# Designing a minibinder against FliS

How do you cover an oily patch of protein without stranding the polar groups around it? Burying hydrocarbon favors binding, but a polar group taken out of water needs a new partner. That is the problem posed by this largely helical site on the flagellar biosynthesis protein FliS from a Rhodobacterales bacterium.

Target sequence: MNISLARQHYTMTKENSVSNADQNAFAIKLAMEQLIKAMNGLMSDVPIEDKEQHFEIALTRIYLLQKCLDFKAGGELAKNLFRVYEHVRQEIIKSSTGAADAKNLENAIAYITLIYDGWSEITEKA

Starting 76-residue minibinder: QEFYSAKEIGELLYRSALAFFKRKYEEAEENGDSSETIRIYKTAIEKTEEALENGETESGSSPSALIFALAILLRV

Every structure and binding effect here is computed, and none is measured. Each mutant is made from the best design so far and compared with it. Mutations are always in the binder.

## Phenylalanine 3 to lysine

Q: Stronger binder, weaker binder or no change: where does this mutation belong?

A: Weaker, by prediction. In the binder's opening loop, Phe3 rests against target His87. The lysine mutant has no reliable pose, but a flexible, charged chain is plausibly a poor substitute for a flat ring.

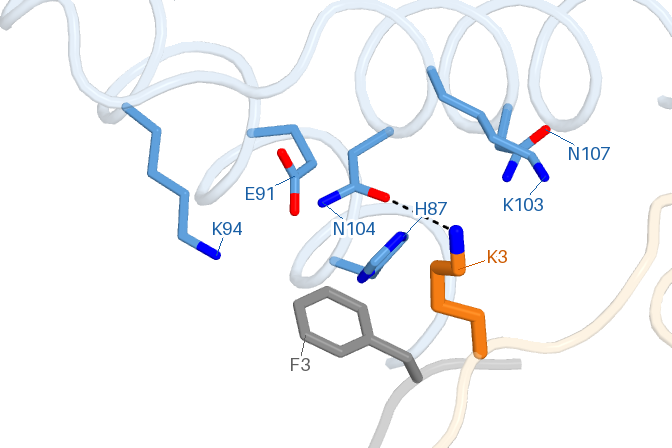
Phenylalanine 3 (old, gray) to lysine (new, orange), with target residues including His87, Glu91 and Asn107 in blue. In every panel, a dashed line is a polar contact in that particular model; some don't hold up in repeat predictions, and the text doesn't count them.

## Leucine 12 to serine, serine 16 to histidine

Q: True or false: this pair boosts affinity.

A: False; predicted affinity falls sharply. On the binder's first helix, Leu12 touches target Asn80, while Ser16 hydrogen-bonds to it. The mutant cannot be placed confidently; lost packing or crowding by histidine could be responsible.

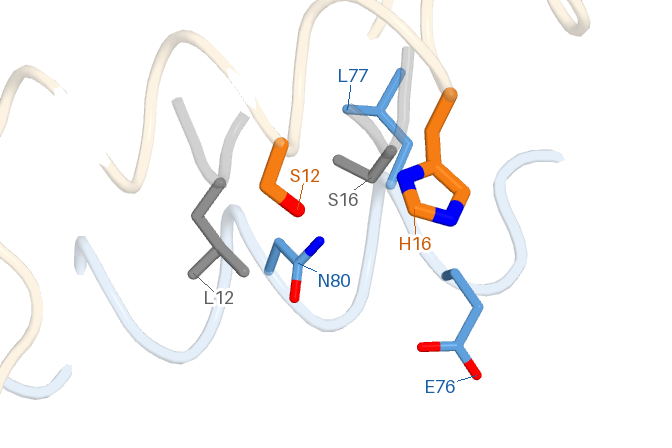
Leucine 12 to serine and serine 16 to histidine, beside target Glu76, Leu77 and Asn80.

## Isoleucine 40 to glutamate, leucine 73 to isoleucine

Q: Do these mutations improve binding?

A: Yes, predicted binding goes up, and both carry forward. On the third helix, Leu73 meets target Gly74. In a shifted pose, Ile73 also reaches target Leu77, Ala78 and Leu81, and forms a backbone hydrogen bond with Asp70. Position 40 has no steady contact before or after, which suggests isoleucine's shape matters, though neither mutation is tested alone.

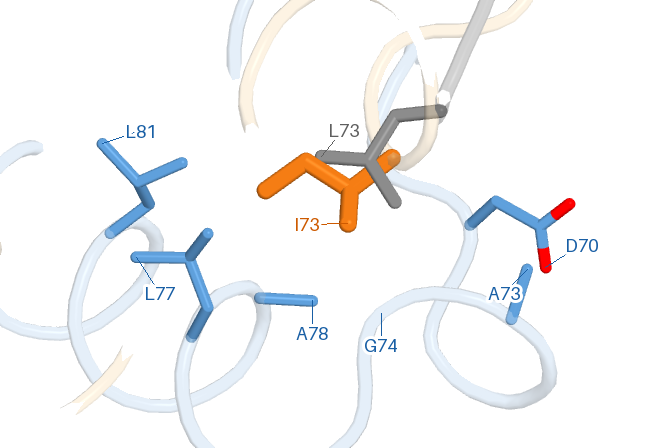
Leucine 73 to isoleucine, with target Asp70, Gly74, Leu77, Ala78 and Leu81.

## Leucine 13 to valine

Q: Is this a stronger binder, a weaker one, or no different?

A: A much weaker one, computationally. Leu13 extends from the first helix to target Asn80, Leu81 and Ile115. No dependable pose emerges with valine, which may be too short and suits helices less well.

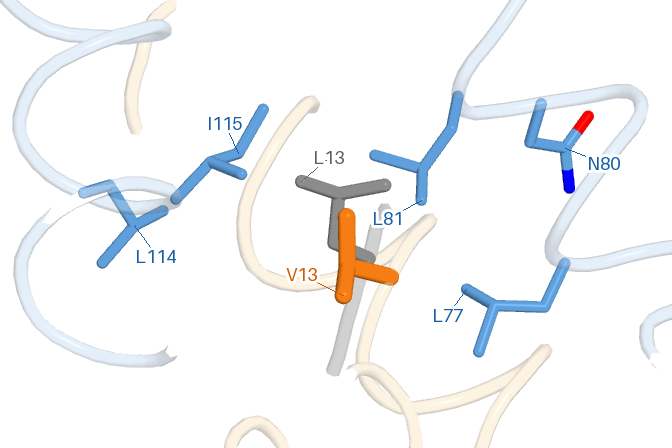
Leucine 13 to valine, near target Asn80, Leu81 and Ile115.

## Tyrosine 4 to leucine, leucine 12 to alanine, serine 16 to aspartate, isoleucine 67 to leucine

Q: True or false: this set raises affinity.

A: False; modelled affinity drops steeply, and the pose is uncertain. Both Leu12 and Ser16, partners of target Asn80, are replaced again, along with Ile67, which lies against target Gly118, Glu121 and Ile122. No single mutation can take the blame.

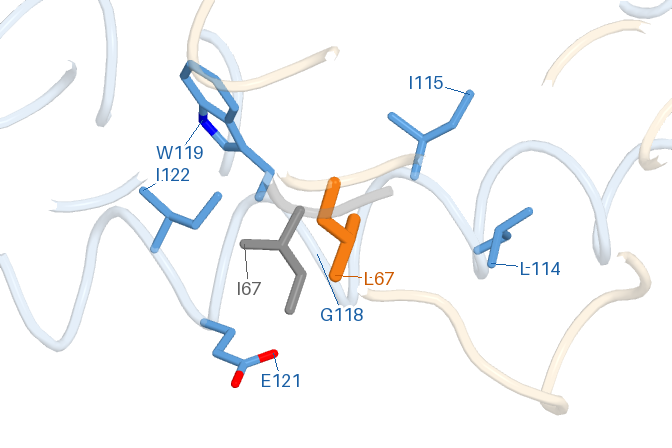
Isoleucine 67 to leucine, with target Gly118, Glu121 and Ile122.

## Tyrosine 4 to phenylalanine

Q: Does removing this hydroxyl help binding?

A: No, the mutant is predicted to bind worse. This loop position keeps its backbone hydrogen bond to target Tyr111, so the contacts don't explain the loss.

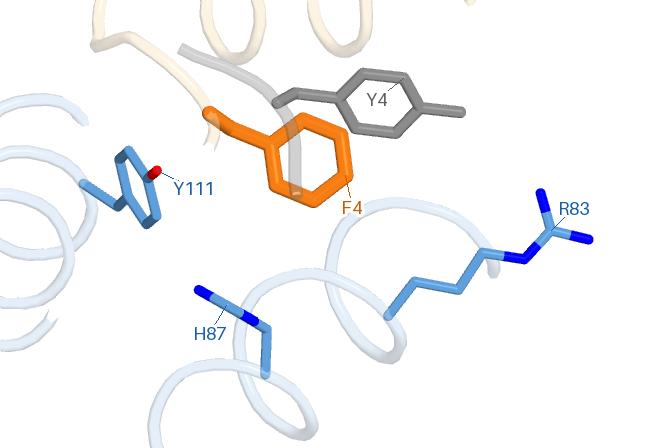
Tyrosine 4 to phenylalanine, near target Arg83, His87 and Tyr111.

## Phenylalanine 3 to leucine, glycine 60 to histidine, isoleucine 67 to valine, leucine 70 to aspartate

Q: Which bin fits: stronger, weaker or unchanged?

A: Far weaker, in the prediction. Binder Leu70 sits among target Leu81, Ile115 and Trp119, where burying aspartate's charge should be costly. That is only a likely contributor, given the accompanying mutations and the lack of a trustworthy pose.

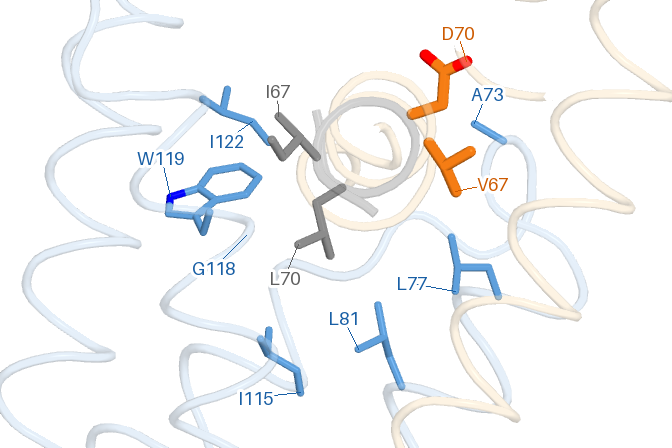
Leucine 70 to aspartate and isoleucine 67 to valine, overlaid on the earlier pose near target Leu81, Ile115 and Trp119.

## Alanine 69 to glutamate

Q: True or false: glutamate here increases affinity.

A: False; computed affinity plunges. Ala69, on the third helix, only grazes target Leu77. The mutant finds no convincing pose, perhaps because a larger, charged group fits badly beside that leucine.

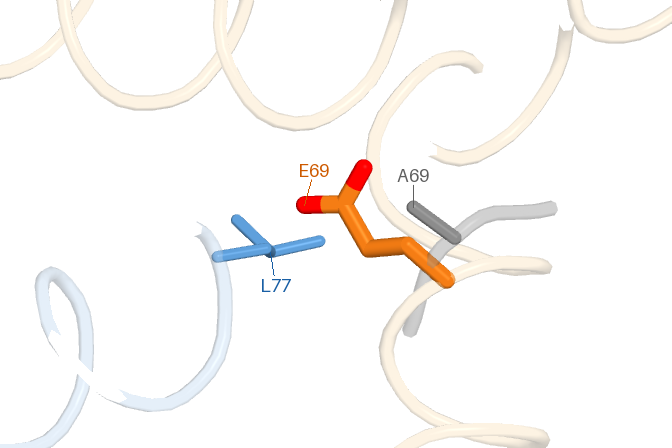
Alanine 69 to glutamate, beside target Leu77.

## Isoleucine 67 to alanine, leucine 70 to isoleucine, alanine 71 to methionine

Q: Does this version of the third helix bind better?

A: Yes, predicted binding rises greatly, making this the best design so far. Ala67 trades target Glu121 and Ile122 for Trp119, while Ile70 keeps target Leu81, Ile115 and Trp119. Met71 retains alanine's contact with target Ile122 and adds Trp119. Moving bulk along the helix seems to suit the tryptophan's broad ring, even though hydrogen bonds to target Tyr111 and Asp117 disappear elsewhere.

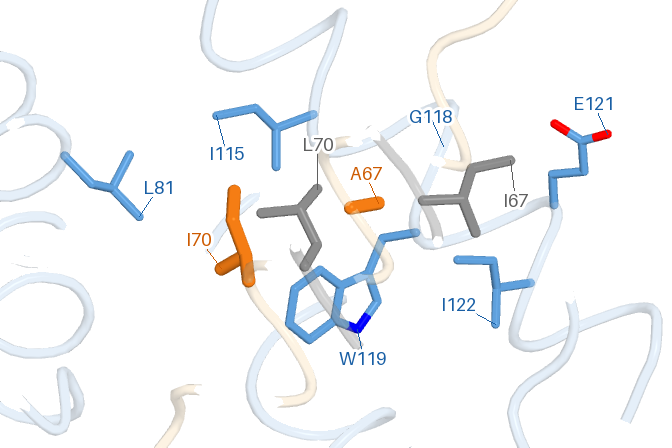
Leucine 70 to isoleucine and isoleucine 67 to alanine, with target Leu81, Ile115, Gly118 and Trp119.

## Arginine 23 to glutamine, isoleucine 70 to lysine, leucine 74 to phenylalanine

Q: Stronger, weaker or no change for this trio?

A: Much weaker, by prediction, with no reliable pose. Lysine brings charge to Ile70's oily surroundings, a plausible penalty. Phenylalanine could also crowd the spot where Leu74 meets target Cys68 and Trp119.

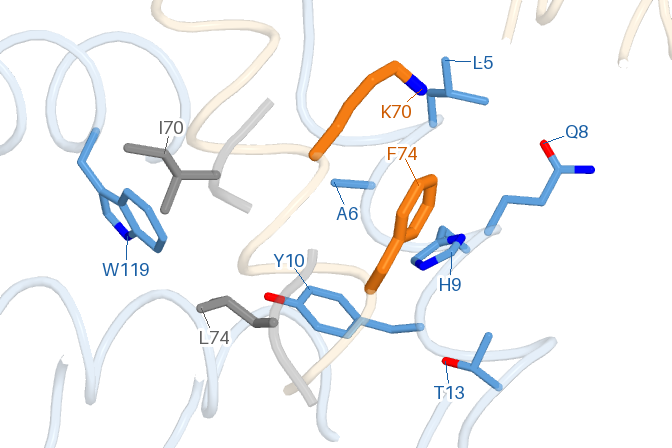
Leucine 74 to phenylalanine and isoleucine 70 to lysine, overlaid on the earlier pose with target His9, Tyr10 and Trp119.

## Serine 64 to arginine, alanine 67 to phenylalanine, leucine 74 to isoleucine

Q: True or false: these mutations tighten binding.

A: False; predicted affinity goes down. Arg64 loses serine's hydrogen bond to target Glu121, and Ile74 loses leucine's contact with target Cys68. Phe67 adds target Ile122, apparently too little to compensate.

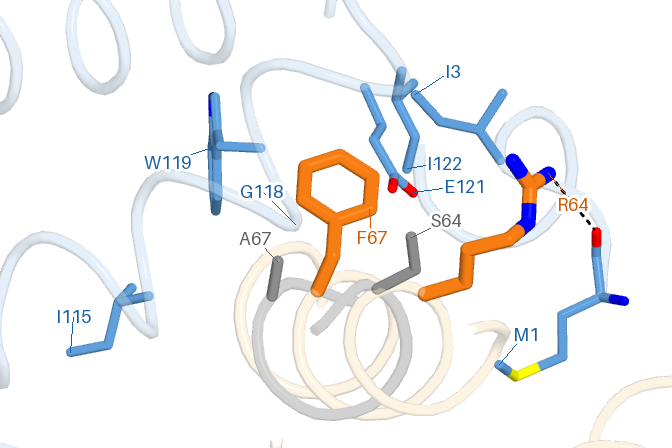
Alanine 67 to phenylalanine and serine 64 to arginine, near target Gly118, Trp119, Glu121 and Ile122.

## Leucine 13 to proline

Q: Does proline make a better binder?

A: No, modelled binding is far worse. Leu13 now contacts target Asn80, Leu81, Val84 and Tyr111, whereas the mutant's placement is unresolved. Proline disrupts helices and, like valine, probably lacks the necessary reach.

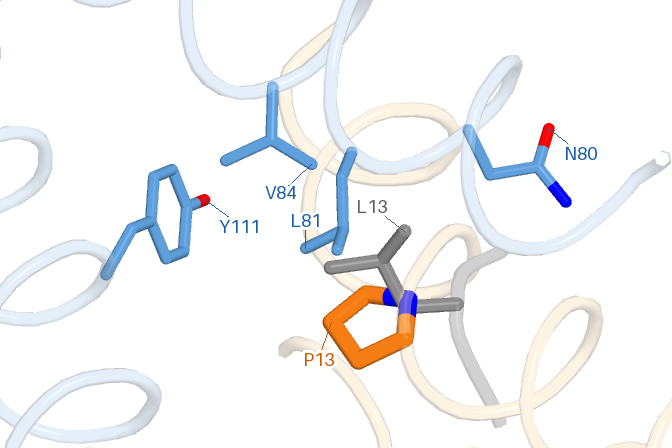
Leucine 13 to proline, with target Asn80, Leu81, Val84 and Tyr111.

## Tyrosine 41 to isoleucine, proline 63 to glutamine, alanine 69 to leucine, isoleucine 72 to glutamine

Q: Would you file this under stronger, weaker or unchanged?

A: Far weaker, as computed. Position 41 lets go of target Leu5, and position 63 of target Leu114. The pose shifts, moving position 72 from target Ala6 and His9 to Ile28 and Trp119, while Leu69 meets target Trp119 and Ile122. A looser hold on the target's N-terminal segment may outweigh these new contacts.

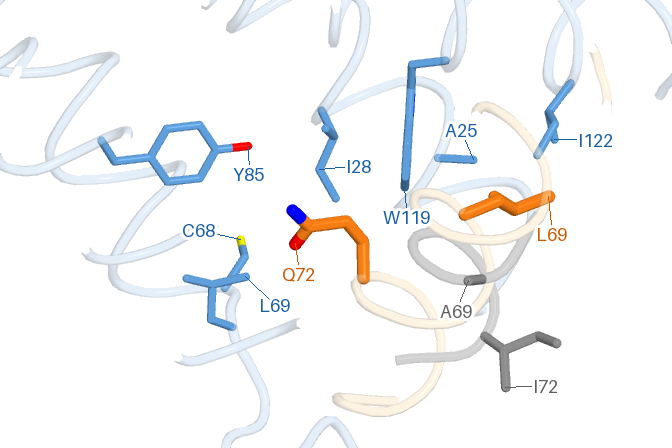
Isoleucine 72 to glutamine and alanine 69 to leucine, with the old binder overlaid on the new pose near target Ile28, Trp119 and Ile122.

## Glutamine 1 to serine, alanine 6 to asparagine, threonine 37 to leucine, methionine 71 to isoleucine

Q: True or false: this combination boosts affinity.

A: False; predicted affinity stays about level, so it isn't kept. Ile71 holds on to target Trp119 but exchanges Ile122 for Ile3 and Arg7. Binder Asn6 settles against target Asn107 and Tyr111, and position 37 moves from target Leu5 to His9. Gains and losses may cancel.

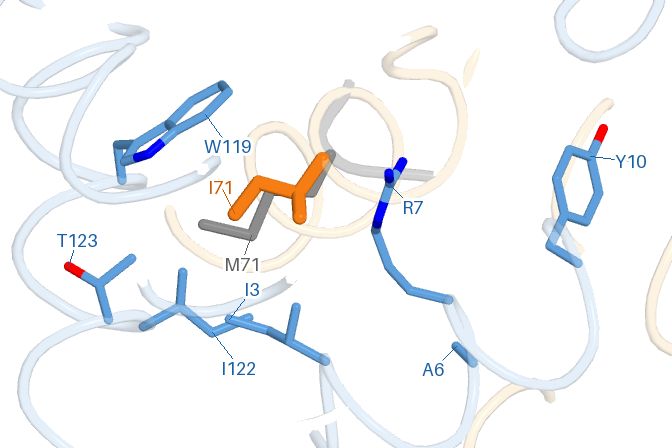
Methionine 71 to isoleucine, with target Ile3, Arg7, Trp119 and Ile122.

## Glutamate 40 to lysine, threonine 57 to valine, isoleucine 70 to leucine, methionine 71 to serine

Q: Does this mutant bind more tightly?

A: No, it is expected to bind far worse. Glu40, on the second helix, by now hydrogen-bonds to target Asn2 and touches Leu5; lysine does neither. As the pose shifts, position 70 loses target Leu81 and Ile115, and position 71 loses target Trp119, probably leaving the oily patch poorly covered.

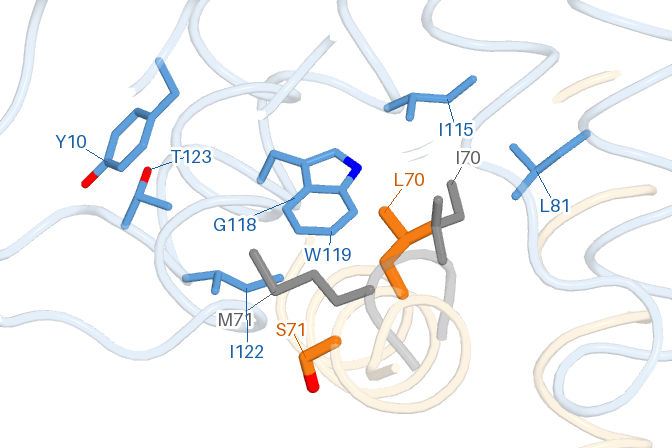
Isoleucine 70 to leucine and methionine 71 to serine, near target Leu81, Ile115, Trp119 and Ile122.

## Leucine 74 to glutamine

Q: Stronger binder, weaker binder or no change?

A: Stronger, by prediction, and it carries forward. In the binder's tail, Leu74 touches target Cys68 and Trp119. Gln74 lies against target Ile28, Leu65, Leu69 and Trp119, and hydrogen-bonds to Tyr85 and the backbones of Leu65 and Cys68. Its own backbone bonds to target Tyr10 and Asn24. The amide appears to satisfy polar groups tucked among the hydrocarbon, which leucine cannot do.

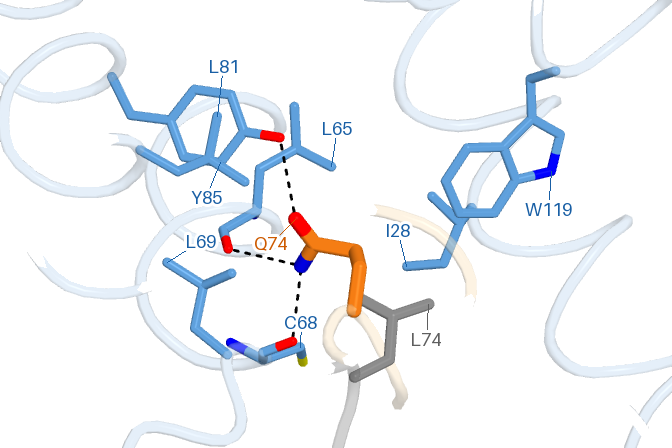
Leucine 74 to glutamine, with target Leu65, Cys68, Tyr85 and Trp119.

## Glycine 10 to glutamate, alanine 17 to methionine, glutamate 58 to aspartate

Q: True or false: these three raise affinity.

A: False; computed affinity declines. Positions 10 and 58 lose faint contacts with target Tyr111 and Leu114, and Met17 merely brushes target Leu77, as alanine does. The cost may lie in the binder's opening loop, which loses backbone hydrogen bonds to target His87 and Asn107.

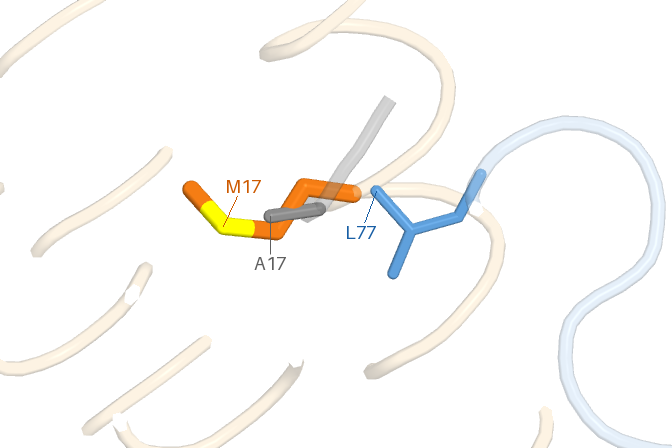
Alanine 17 to methionine, beside target Leu77.

## Glutamine 1 to serine, tyrosine 4 to serine, isoleucine 9 to valine, phenylalanine 68 to valine

Q: Do these smaller side chains improve binding?

A: Yes, predicted binding goes up, and all four are kept. Ser1 grazes target His87, and the others keep their target partners: Asn107 for Ser4, Val84 and Tyr111 for Val9, Met1 and Leu5 for Val68. Binder Phe3, Ser5 and Ala6 gain contact with target Tyr111, although Leu13 loses it. Together, the trims may let the opening loop sit better.

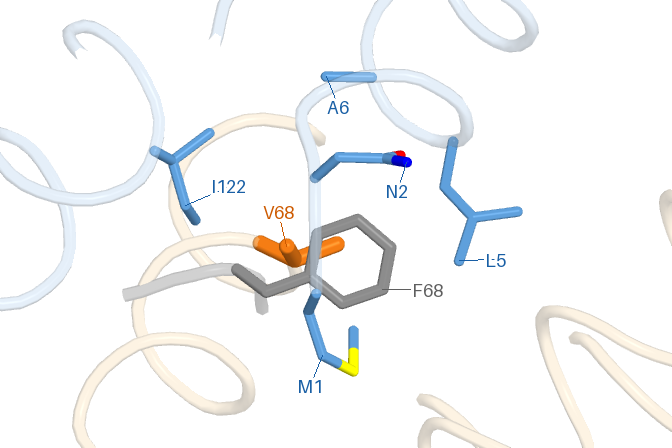
Phenylalanine 68 to valine, near target Met1, Leu5 and Ile122.

## Serine 5 to phenylalanine, arginine 23 to tyrosine, threonine 37 to leucine, lysine 47 to tryptophan

Q: Is binding stronger, weaker or unchanged with these oilier side chains?

A: Weaker, in the prediction. Positions 5, 23 and 37 give up hydrogen bonds to target Tyr111, Ala73 and Gln8, respectively. Phe5 now leans on target His87 and Tyr111, possibly displacing binder Phe3, which loses target Arg83, Val84 and His87.

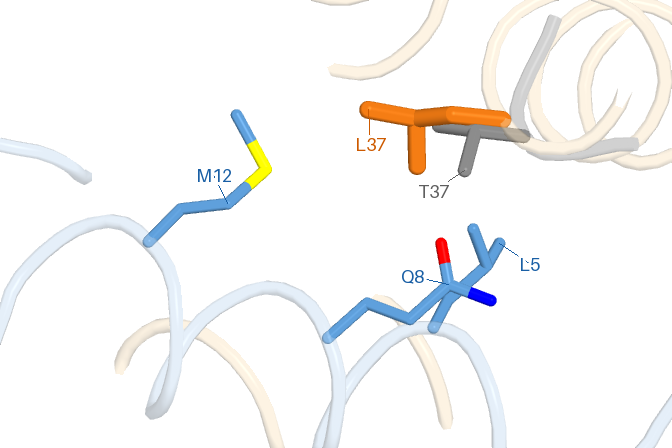
Threonine 37 to leucine, with target Leu5, Gln8 and Met12.

## What FliS wants from a binder

The overall best design is the mutant that adds Ser1, Ser4, Val9 and Val68 to the earlier Glu40, Ala67, Ile70, Met71, Ile73 and Gln74. It is predicted to bind far better than the start, with a confidently modelled interface.

Final sequence: SEFSSAKEVGELLYRSALAFFKRKYEEAEENGDSSETIREYKTAIEKTEEALENGETESGSSPSALAVAIMIIQRV

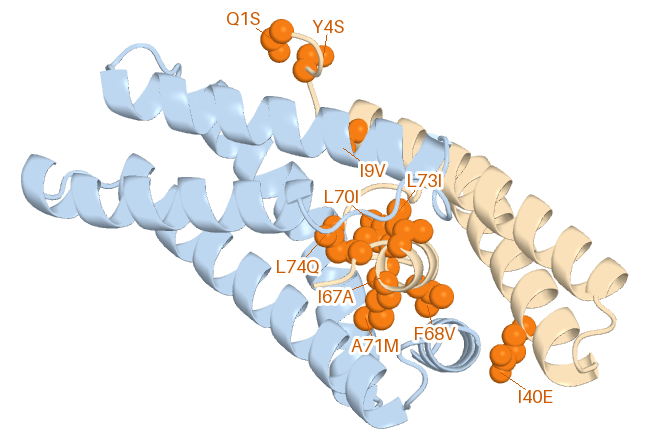
The final complex, with the target pale blue, the binder pale orange and side chains that differ from the start as orange spheres.

The predictions favor a hydrophobic face on the binder's third helix: Ile70 and Met71 around target Trp119, a small Ala67 opposite target Gly118, and Ile73 beside target Leu77. Just beyond it they favor glutamine at 74, the only improvement isolated by a single mutation, whose amide reaches target Tyr85 and nearby backbone.

Toward the binder's other end, they favor an aromatic Phe3 against target His87, leucine's reach at 13, and Leu12 with a small, polar Ser16 at target Asn80. On the second helix, Thr37 and Glu40 supply hydrogen bonds to target Gln8, while Tyr41 covers target Leu5.

The predictions argue against valine or proline at binder position 13, lysine at 3 and glutamate at 69. Less directly, since those mutations come in groups, they also discourage charge at 70 and trading hydrogen-bonding residues for oily bulk.